Q: A tryptophan on a helix stands out in this site, which is otherwise mostly loops. The target is a bacterial PemK/MazF family toxin from a type II toxin-antitoxin system, and the binder is a nanobody.

The target sequence is: MPSTTTYEFGNVLLVPFPLSDQSTNKKRPAVVISSGAYHQAHPDLILIAVTSQISTPRFGDLIIQDWQSAGLLKASMIKPAITTIEQKLVIRKLGTLQSSDQQDLHQLLQTILGI

The starting nanobody is: QVQLQESGGGLVQPGSSLRLSCAASGFNFSGYFMHWVRQAPGKGPEWVSSISSEGGTTNYATSVKGRFSISRDNPSKTLYLQMNSLRPEDSAVYYCARFSFVTGGGLLGPGSYRGQGTQVTVSS

This is the structural model for those sequences.
């Protein structure tokens, strides 16, 4: 019996996400922004970065209002750093953004991606 | 319906202190980051400070760091800004705001909730 782990938009994952500096890859939280249809057709996820380094939100940043229910340990924000990884490289699912945070993320992506 | 109401502004001398308050209603106040944003005549909105939903993380603009202190009381759904050592350049309308991100309309544009503001005037 095959067991499938499926990912959906708004899932919060722990992944080996590339850093912006020259340090080694570290495990970082990220949010799935690709659709379930994409995951069925591709071995990859499209992710957007999460940081616990809280700063003034600039254009392209998003405060996660309910990080606790999303499985994050600290107040966190989404940064406009988008990347892909293979689904098999996911270390652990931490949780899922609450619906209001997902709505904000939809709006953010429409704003920054030119769609 | 989200409502925010600022109070506590006034006309003061340089070096004075003021404490601003913001009464919140119509949403789960304890679930949201809250912000203070100010706007002087002829200038765009300027972010002043933010506080996390539980109150444990604060951040300040460099122009006010060390002089202003943001706090919140979640049971009373109230946000505060303690302003010490006020300067003439702190004169502005101060807004209590709720936003998760900045739109193309800026800090007080669409997608932000704010009150009517409270005027702070520091005159030499």
């Amino acid at each position: 019996m095959p067991s499938t782990t499926t990912y959906e938009f708004g899932n919060v994952l722990l992944v080996p996400f590339p850093l912006s500096d020259q340090s080694t890859n570290k495990k970082r939280p990220a949010v799935v922004i690709s659709s379930g249809a994409y995951h069925q057709a591709h071995p990859d996820l499209i992710l957007i970065a999460v940081t616990s380094q809280i700063s003034t939100p600039r254009f392209g940043d998003l405060i996660i209002q309910d990080w606790q229910s999303a499985g994050l340990l600290k107040a966190s924000m989404i940064k406009p750093a988008i990347t892909t990884i293979e689904q098999k490289l996911v270390i652990r699912k931490l949780g899922t953004l609450q619906s209001s945070d997902q709505q904000d993320l939809h709006q953010l992506l429409q704003t920054i991606l030119g769609i | 319906q989200v409502q925010l109401q600022e109070s506590g502004g006034g006309l003061v001398q340089p070096g004075s202190s003021l404490r601003l308050s913001c009464a919140a209603s119509g949403f789960n106040f304890s679930g949201y980051f809250m912000h203070w944003v100010r706007q002087a005549p002829g200038k765009g909105p300027e972010w002043v400070s933010s506080i996390s939903s539980e109150g444990g993380t604060t951040n300040y603009a460099t122009s006010v760091k060390g002089r202003f202190s943001i706090s919140r009381d979640n049971p009373s759904k109230t946000l505060y800004l303690q302003m010490n050592s006020l300067r003439p350049e702190d004169s502005a309308v101060y807004y209590c705001a709720r936003f998760s991100f900045v739109t193309g309309g800026g800090l007080l544009g669409p997608g932000s909730y704010r009150g009517q503001g409270t005027q702070v005037t520091v005159s030499s």

How do they meet?

A: Every structure and binding effect here is computed, with nothing measured. Numbering runs sequentially along each chain, not by an antibody scheme. CDR1 lies against the target's I63, Q65 and that tryptophan, W67. CDR2 reaches target I54 and W67, while CDR3 spans from target P57 to the helix bearing D104 and Q107.

Q: The first round pairs G31A in CDR1 with G104L in CDR3. What happens?

A: The glycines only graze the target, G31 at Q65 and G104 at F59. The variant is predicted to bind better and becomes the working design. Binder L104 now rests against target F59, A31 stays marginal, and binder T57 shifts from target I54 to A75. Leucine covering an aromatic ring is a plausible reason, though the replacements are not tested separately.

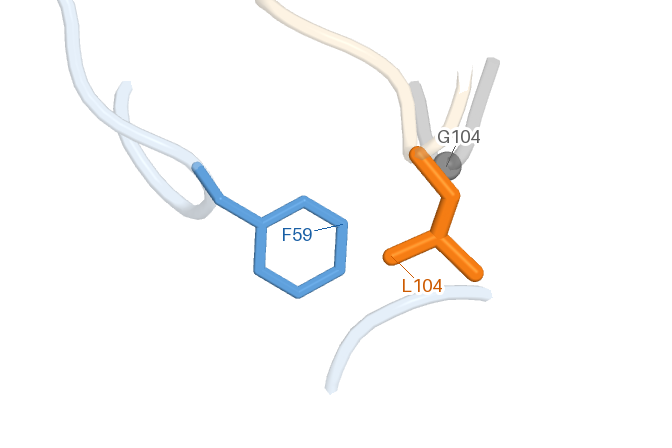
G104L beside target F59, with the old side chain in gray, the new one in orange and target residues in blue. Here and below, any dashes link polar atoms that lie close in one sampled model; the description keeps to bonds found in a majority of the models.

Q: What about E54D in CDR2?

A: Binder E54 lies against target W67. Shortening it is predicted to be beneficial, and D54 is kept. Aspartate touches the same tryptophan, so the contacts leave the gain unexplained.

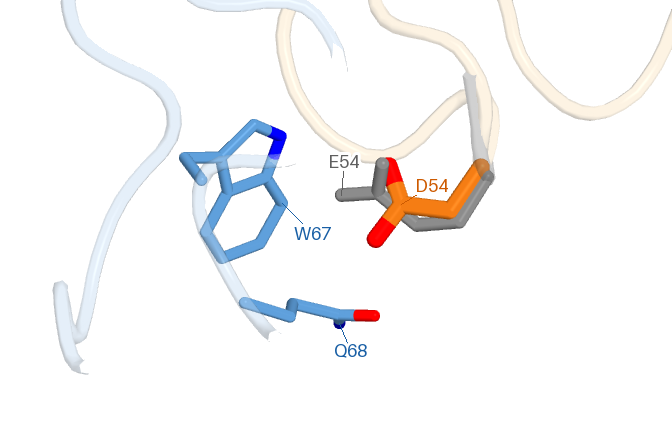
E54D with target W67 and Q68.

Q: How do H35Y in CDR1 and T103W in CDR3 fare?

A: H35 only brushes target I63, as T103 does target F59. The pair is predicted to bind far worse and is dropped. Y35 meets target P57 and W103 meets target Q107, so new contacts need not mean a better fit. One or both large rings may strain the surrounding loops.

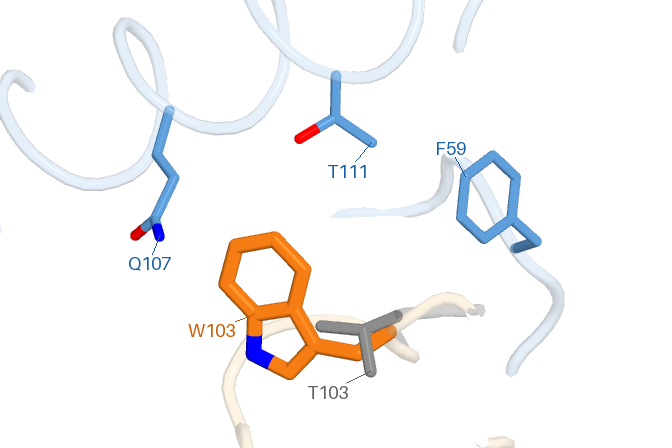
T103W with target F59, Q107 and T111.

Q: And F33L in CDR1 with F99H in CDR3?

A: In the working design, F33 nestles among target I63, Q65, W67 and A75, its backbone hydrogen-bonded to Q65, while F99 lies on target P57. The combination is predicted to be strongly deleterious and is set aside. No reliable bound arrangement emerges. Losing two phenyl rings may undermine the hydrophobic packing, but their shares cannot be separated.

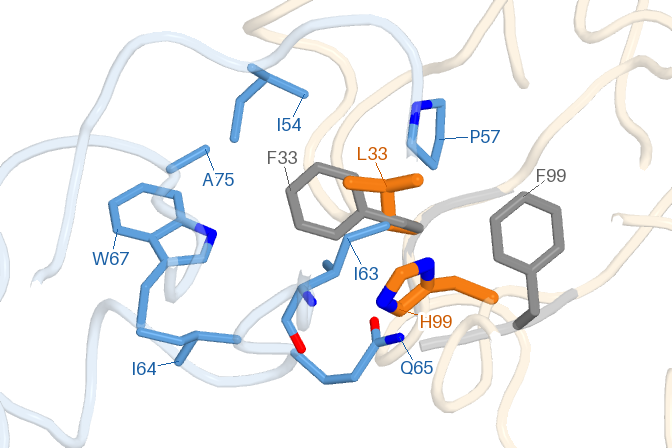
F33L and F99H laid onto the earlier design's pose, near target P57, I63, Q65, W67 and A75.

Q: The next round combines A31G with S53N in CDR2. What follows?

A: A31 is just within reach of target Q65, and S53 of target Q65 and W67. This variant is predicted to bind better, so both replacements enter the working design. N53 hydrogen-bonds to the Q65 backbone and to W67, and the backbone of binder F99 gains a bond to Q65. G31 remains peripheral. The longer amide probably reaches partners that serine cannot, although a contribution from glycine is possible.

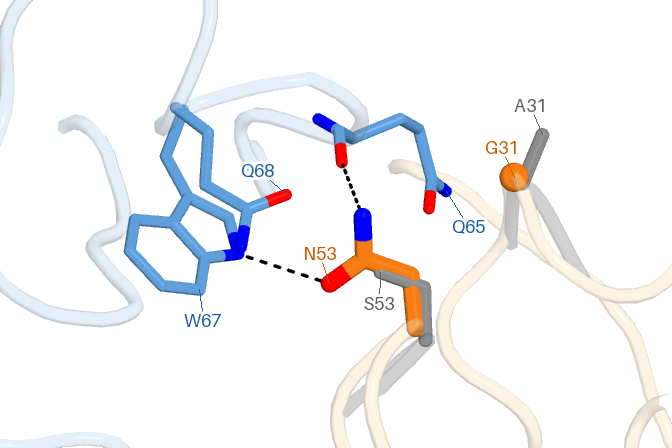
S53N and A31G with target Q65, W67 and Q68.

Q: What does T103I do?

A: T103 has only glancing contact with target F59. The replacement is predicted to be neutral, and threonine stays. Isoleucine engages F59 no more closely, which suggests its hydrophobic surface goes unused. Binder T57, F101 and V102 each lose some packing, without evident cost.

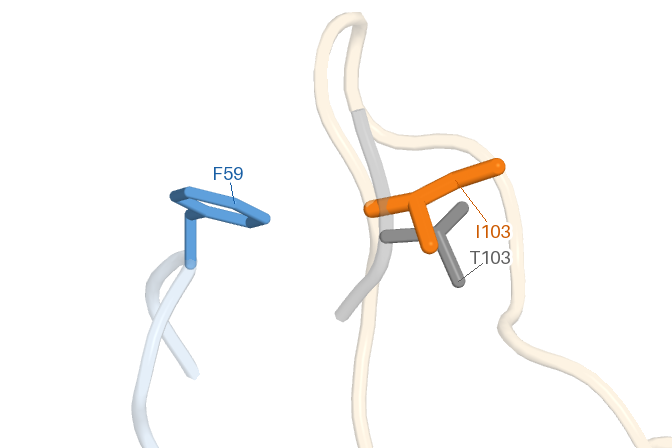
T103I beside target F59.

Q: Suppose T103I comes with F33V?

A: F33 fills the patch around target I63 and W67, while T103 skims target F59. Predicted binding is far worse, and neither is kept. V33 holds on to target I63 and Q65 but misses W67 and A75. Binder N53 also loses its bond to the Q65 backbone, and F99 leaves target P57. Since T103I alone is neutral, the short, branched valine is the likely cause.

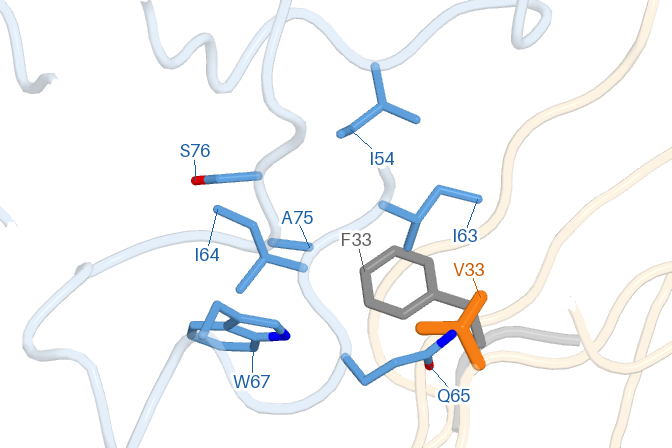
F33V among target I63, Q65, W67 and A75.

Q: What about S100R in CDR3?

A: Binder S100 pairs backbone to backbone with target I63 and hydrogen-bonds to target Q65 and D104. Arginine is predicted to be strongly deleterious, so serine remains. R100 keeps the backbone pairing and forms salt bridges with target D101 and D104, yet both it and binder F99 now lack their hydrogen bonds to Q65. Complementary charge apparently cannot make up for disturbing a compact polar network.

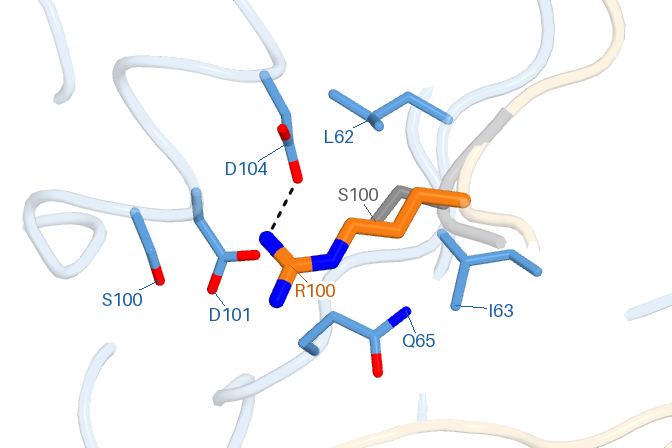
Binder S100R with target I63, Q65, D101 and D104.

Q: How about M34L in CDR1 with T57A in CDR2?

A: M34 has no consistent target contact, and binder T57 leans on target A75. Predicted binding is about the same, and the working design stands. L34 is equally uninvolved, A57 only grazes A75, and binder F101 loses contact with target D104. Those contacts seem to matter little.

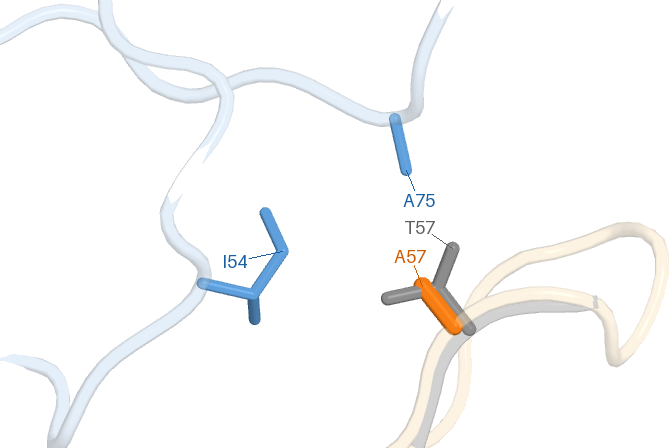
T57A with target I54 and A75.

Q: What comes of F99L?

A: F99 covers target P57 and bonds through its backbone to target Q65. The leucine variant is predicted to bind worse and is not adopted. Both contacts survive, and binder V102 picks up target F59, but binder S100 loses its bond to Q65. The flat ring may suit the proline better and help position the neighbouring serine.

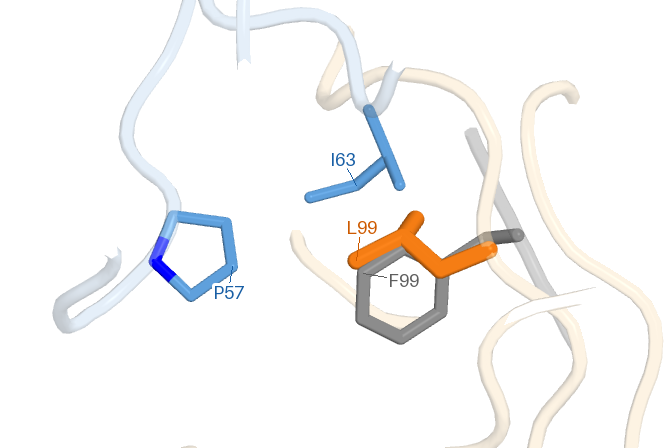
F99L with target P57 and I63.

Q: And L104F?

A: Binder L104 sits against target F59. This one is predicted to be neutral, so leucine stays. Phenylalanine contacts the same ring, suggesting that hydrophobic bulk suffices and aromaticity adds little.

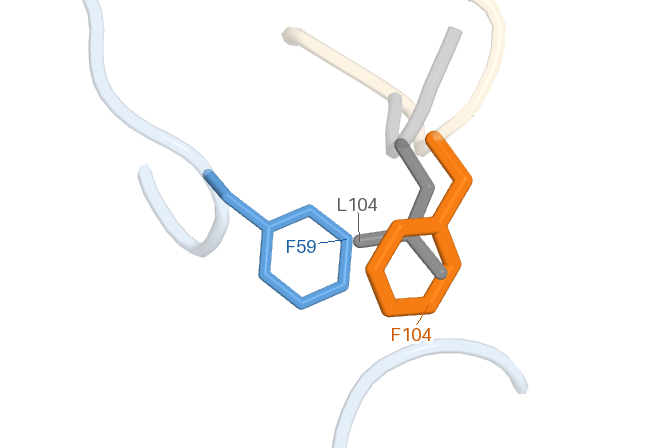
L104F beside target F59.

Q: What happens when F33V is paired with F99I?

A: F33 occupies the patch by target W67, and F99 covers target P57. The variant is predicted to bind far worse and is discarded. Both backbones still bond to target Q65, but V33 packs only against I63, and I99 misses P57. Binder N59 and S100 lose hydrogen bonds too. New contacts from binder H35 and V102 apparently cannot replace what the rings provide.

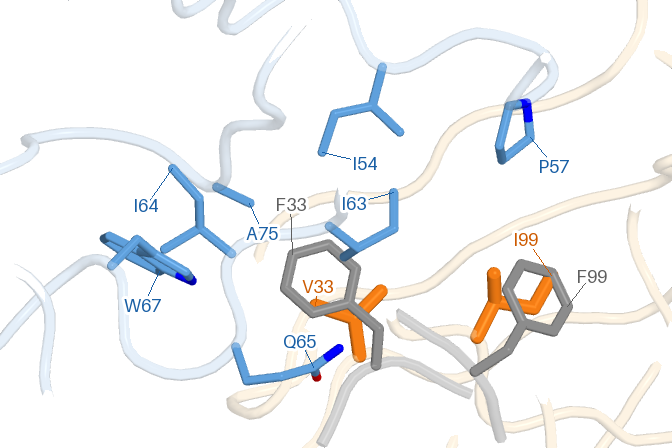
F33V and F99I with target P57, I63, Q65, W67 and A75.

Q: What of N59E in CDR2 with F101Y in CDR3?

A: Binder N59 touches target I54 and hydrogen-bonds to its backbone, while F101 lies across target L62, D104 and Q107. Together the replacements are predicted to be neutral, and neither carries forward. E59 touches I54 without the bond, and Y101 retains only L62. The contacts do not explain why these losses cost so little.

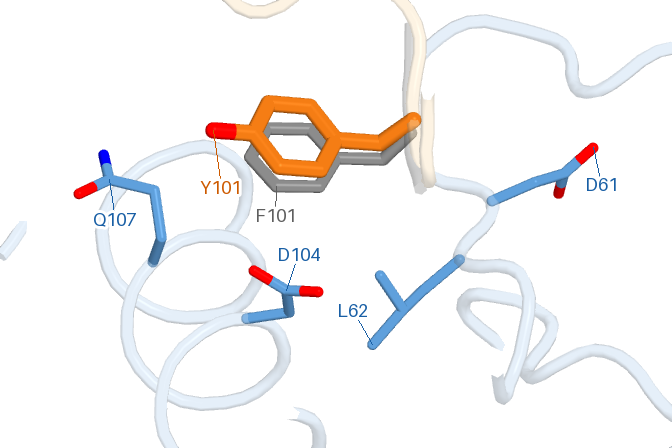
F101Y with target D61, L62, D104 and Q107.

Q: How does the round with N53T and L104G go?

A: N53 bonds to target W67 and the Q65 backbone, and L104 covers target F59. The pair is predicted to be deleterious, leaving the working design unchanged. Both new residues scarcely reach those partners, and binder F99 loses its bond to Q65. Binder S52 and V102 gain packing against W67 and F59 respectively, seemingly too little to compensate. Either replacement could be responsible.

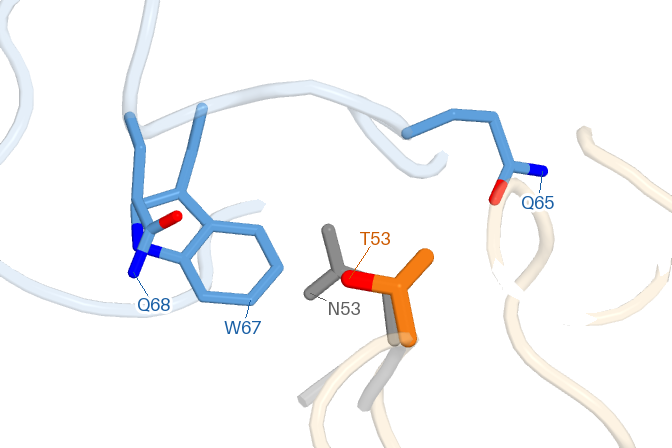
N53T with target Q65, W67 and Q68.

Q: What about F33S alone?

A: F33 contacts target I63, Q65, W67 and A75. With serine, the nanobody is predicted to bind worse, so F33 stays. S33 keeps the backbone bond and adds another hydrogen bond to Q65, but the packing disappears. That extra bond may be why the decline is milder than in the valine variants.

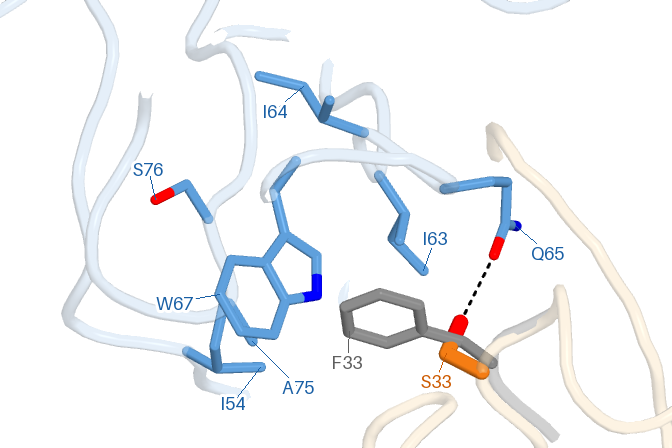
F33S among target I63, Q65, W67 and A75.

Q: And S52R in CDR2 with F99M?

A: S52 lightly touches target A75, while F99 engages target P57 and Q65. This combination is predicted to bind far worse and is left behind. Its placement is too uncertain to assign contacts. Arginine may crowd the interface, methionine may substitute poorly for the ring, or both.

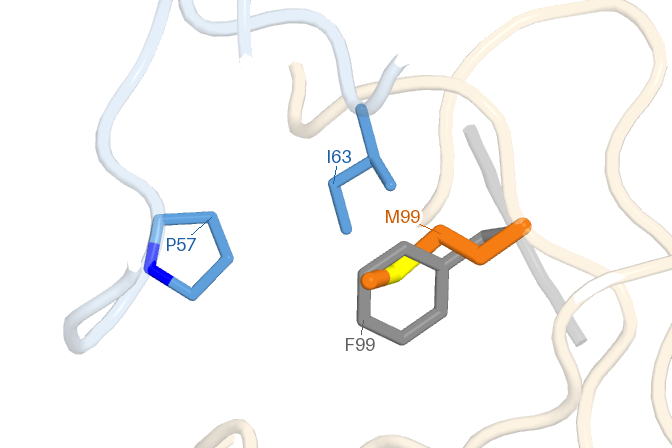
F99M with target P57 and I63.

Q: What do S100L and T103M do together?

A: Binder S100 bonds to target I63, Q65 and D104, whereas T103 hardly meets target F59. They are predicted to be strongly deleterious and are not retained. The complex has no dependable geometry. Leucine lacks serine's hydroxyl and, like arginine, may be too bulky here, though methionine could contribute.

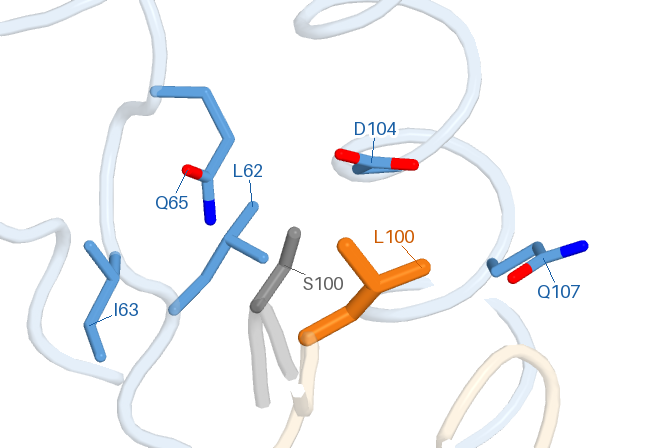
S100L with target L62, I63, Q65, D104 and Q107.

Q: How about H35I with V102E in CDR3?

A: H35 brushes target I63, and V102 rests on target P57 and R58. The prediction is for far worse binding, so the working design holds. No trustworthy placement is found. Putting a charge where valine packs could be costly, as could reshaping position 35, but neither is tested alone.

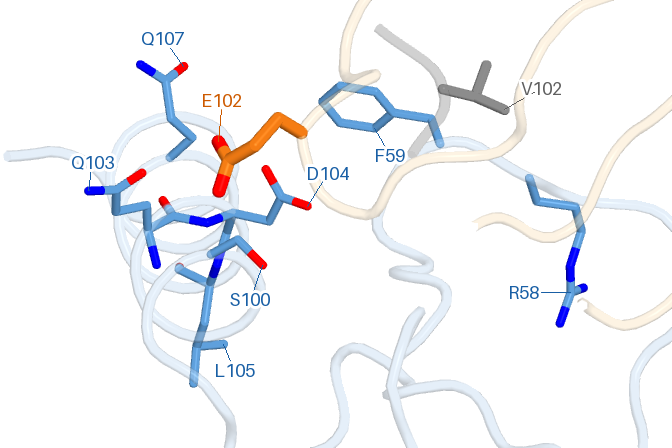
V102E laid onto the earlier design's pose, near target R58, F59, D104 and Q107.

Q: Which design ranks best overall?

A: The one from round five, which is predicted to bind far better than the start and has a confidently modelled interface. It carries S53N, E54D and G104L, with position 31 back at glycine.

Its sequence is: QVQLQESGGGLVQPGSSLRLSCAASGFNFSGYFMHWVRQAPGKGPEWVSSISNDGGTTNYATSVKGRFSISRDNPSKTLYLQMNSLRPEDSAVYYCARFSFVTLGGLLGPGSYRGQGTQVTVSS

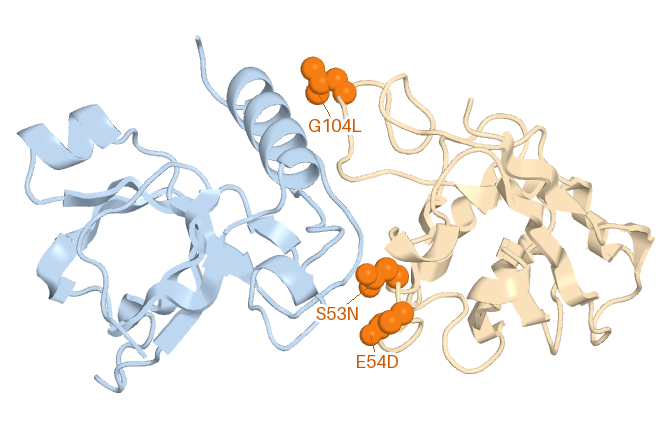
The whole final complex, with the target in pale blue, the binder in pale orange and side chains that differ from the start as orange spheres.

Q: What does this target want from a binder?

A: The predictions favor aromatic packing around a network of hydrogen bonds centred on target Q65. Phenylalanine is preferred at binder position 33, against target I63, Q65, W67 and A75, and at 99, over target P57. A small serine at binder 100 links target I63, Q65 and D104.

In CDR2, the favored design has asparagine at 53, bonding to target Q65 and W67, and aspartate at 54, which in the final model bonds to target Q68. At binder 104, leucine or phenylalanine covers target F59 about equally well. Binder Y32, framework W47, F101 and V102 supply surrounding packing, while the replacements tried at 34, 57, 59 and 101 appear tolerated in their pairs.

The predictions argue against giving up the ring at binder 33 or 99, or enlarging 100, even to gain salt bridges. They also disfavor variants with a charge at 52 or 102 or a replacement at 35, although that evidence comes only from paired changes.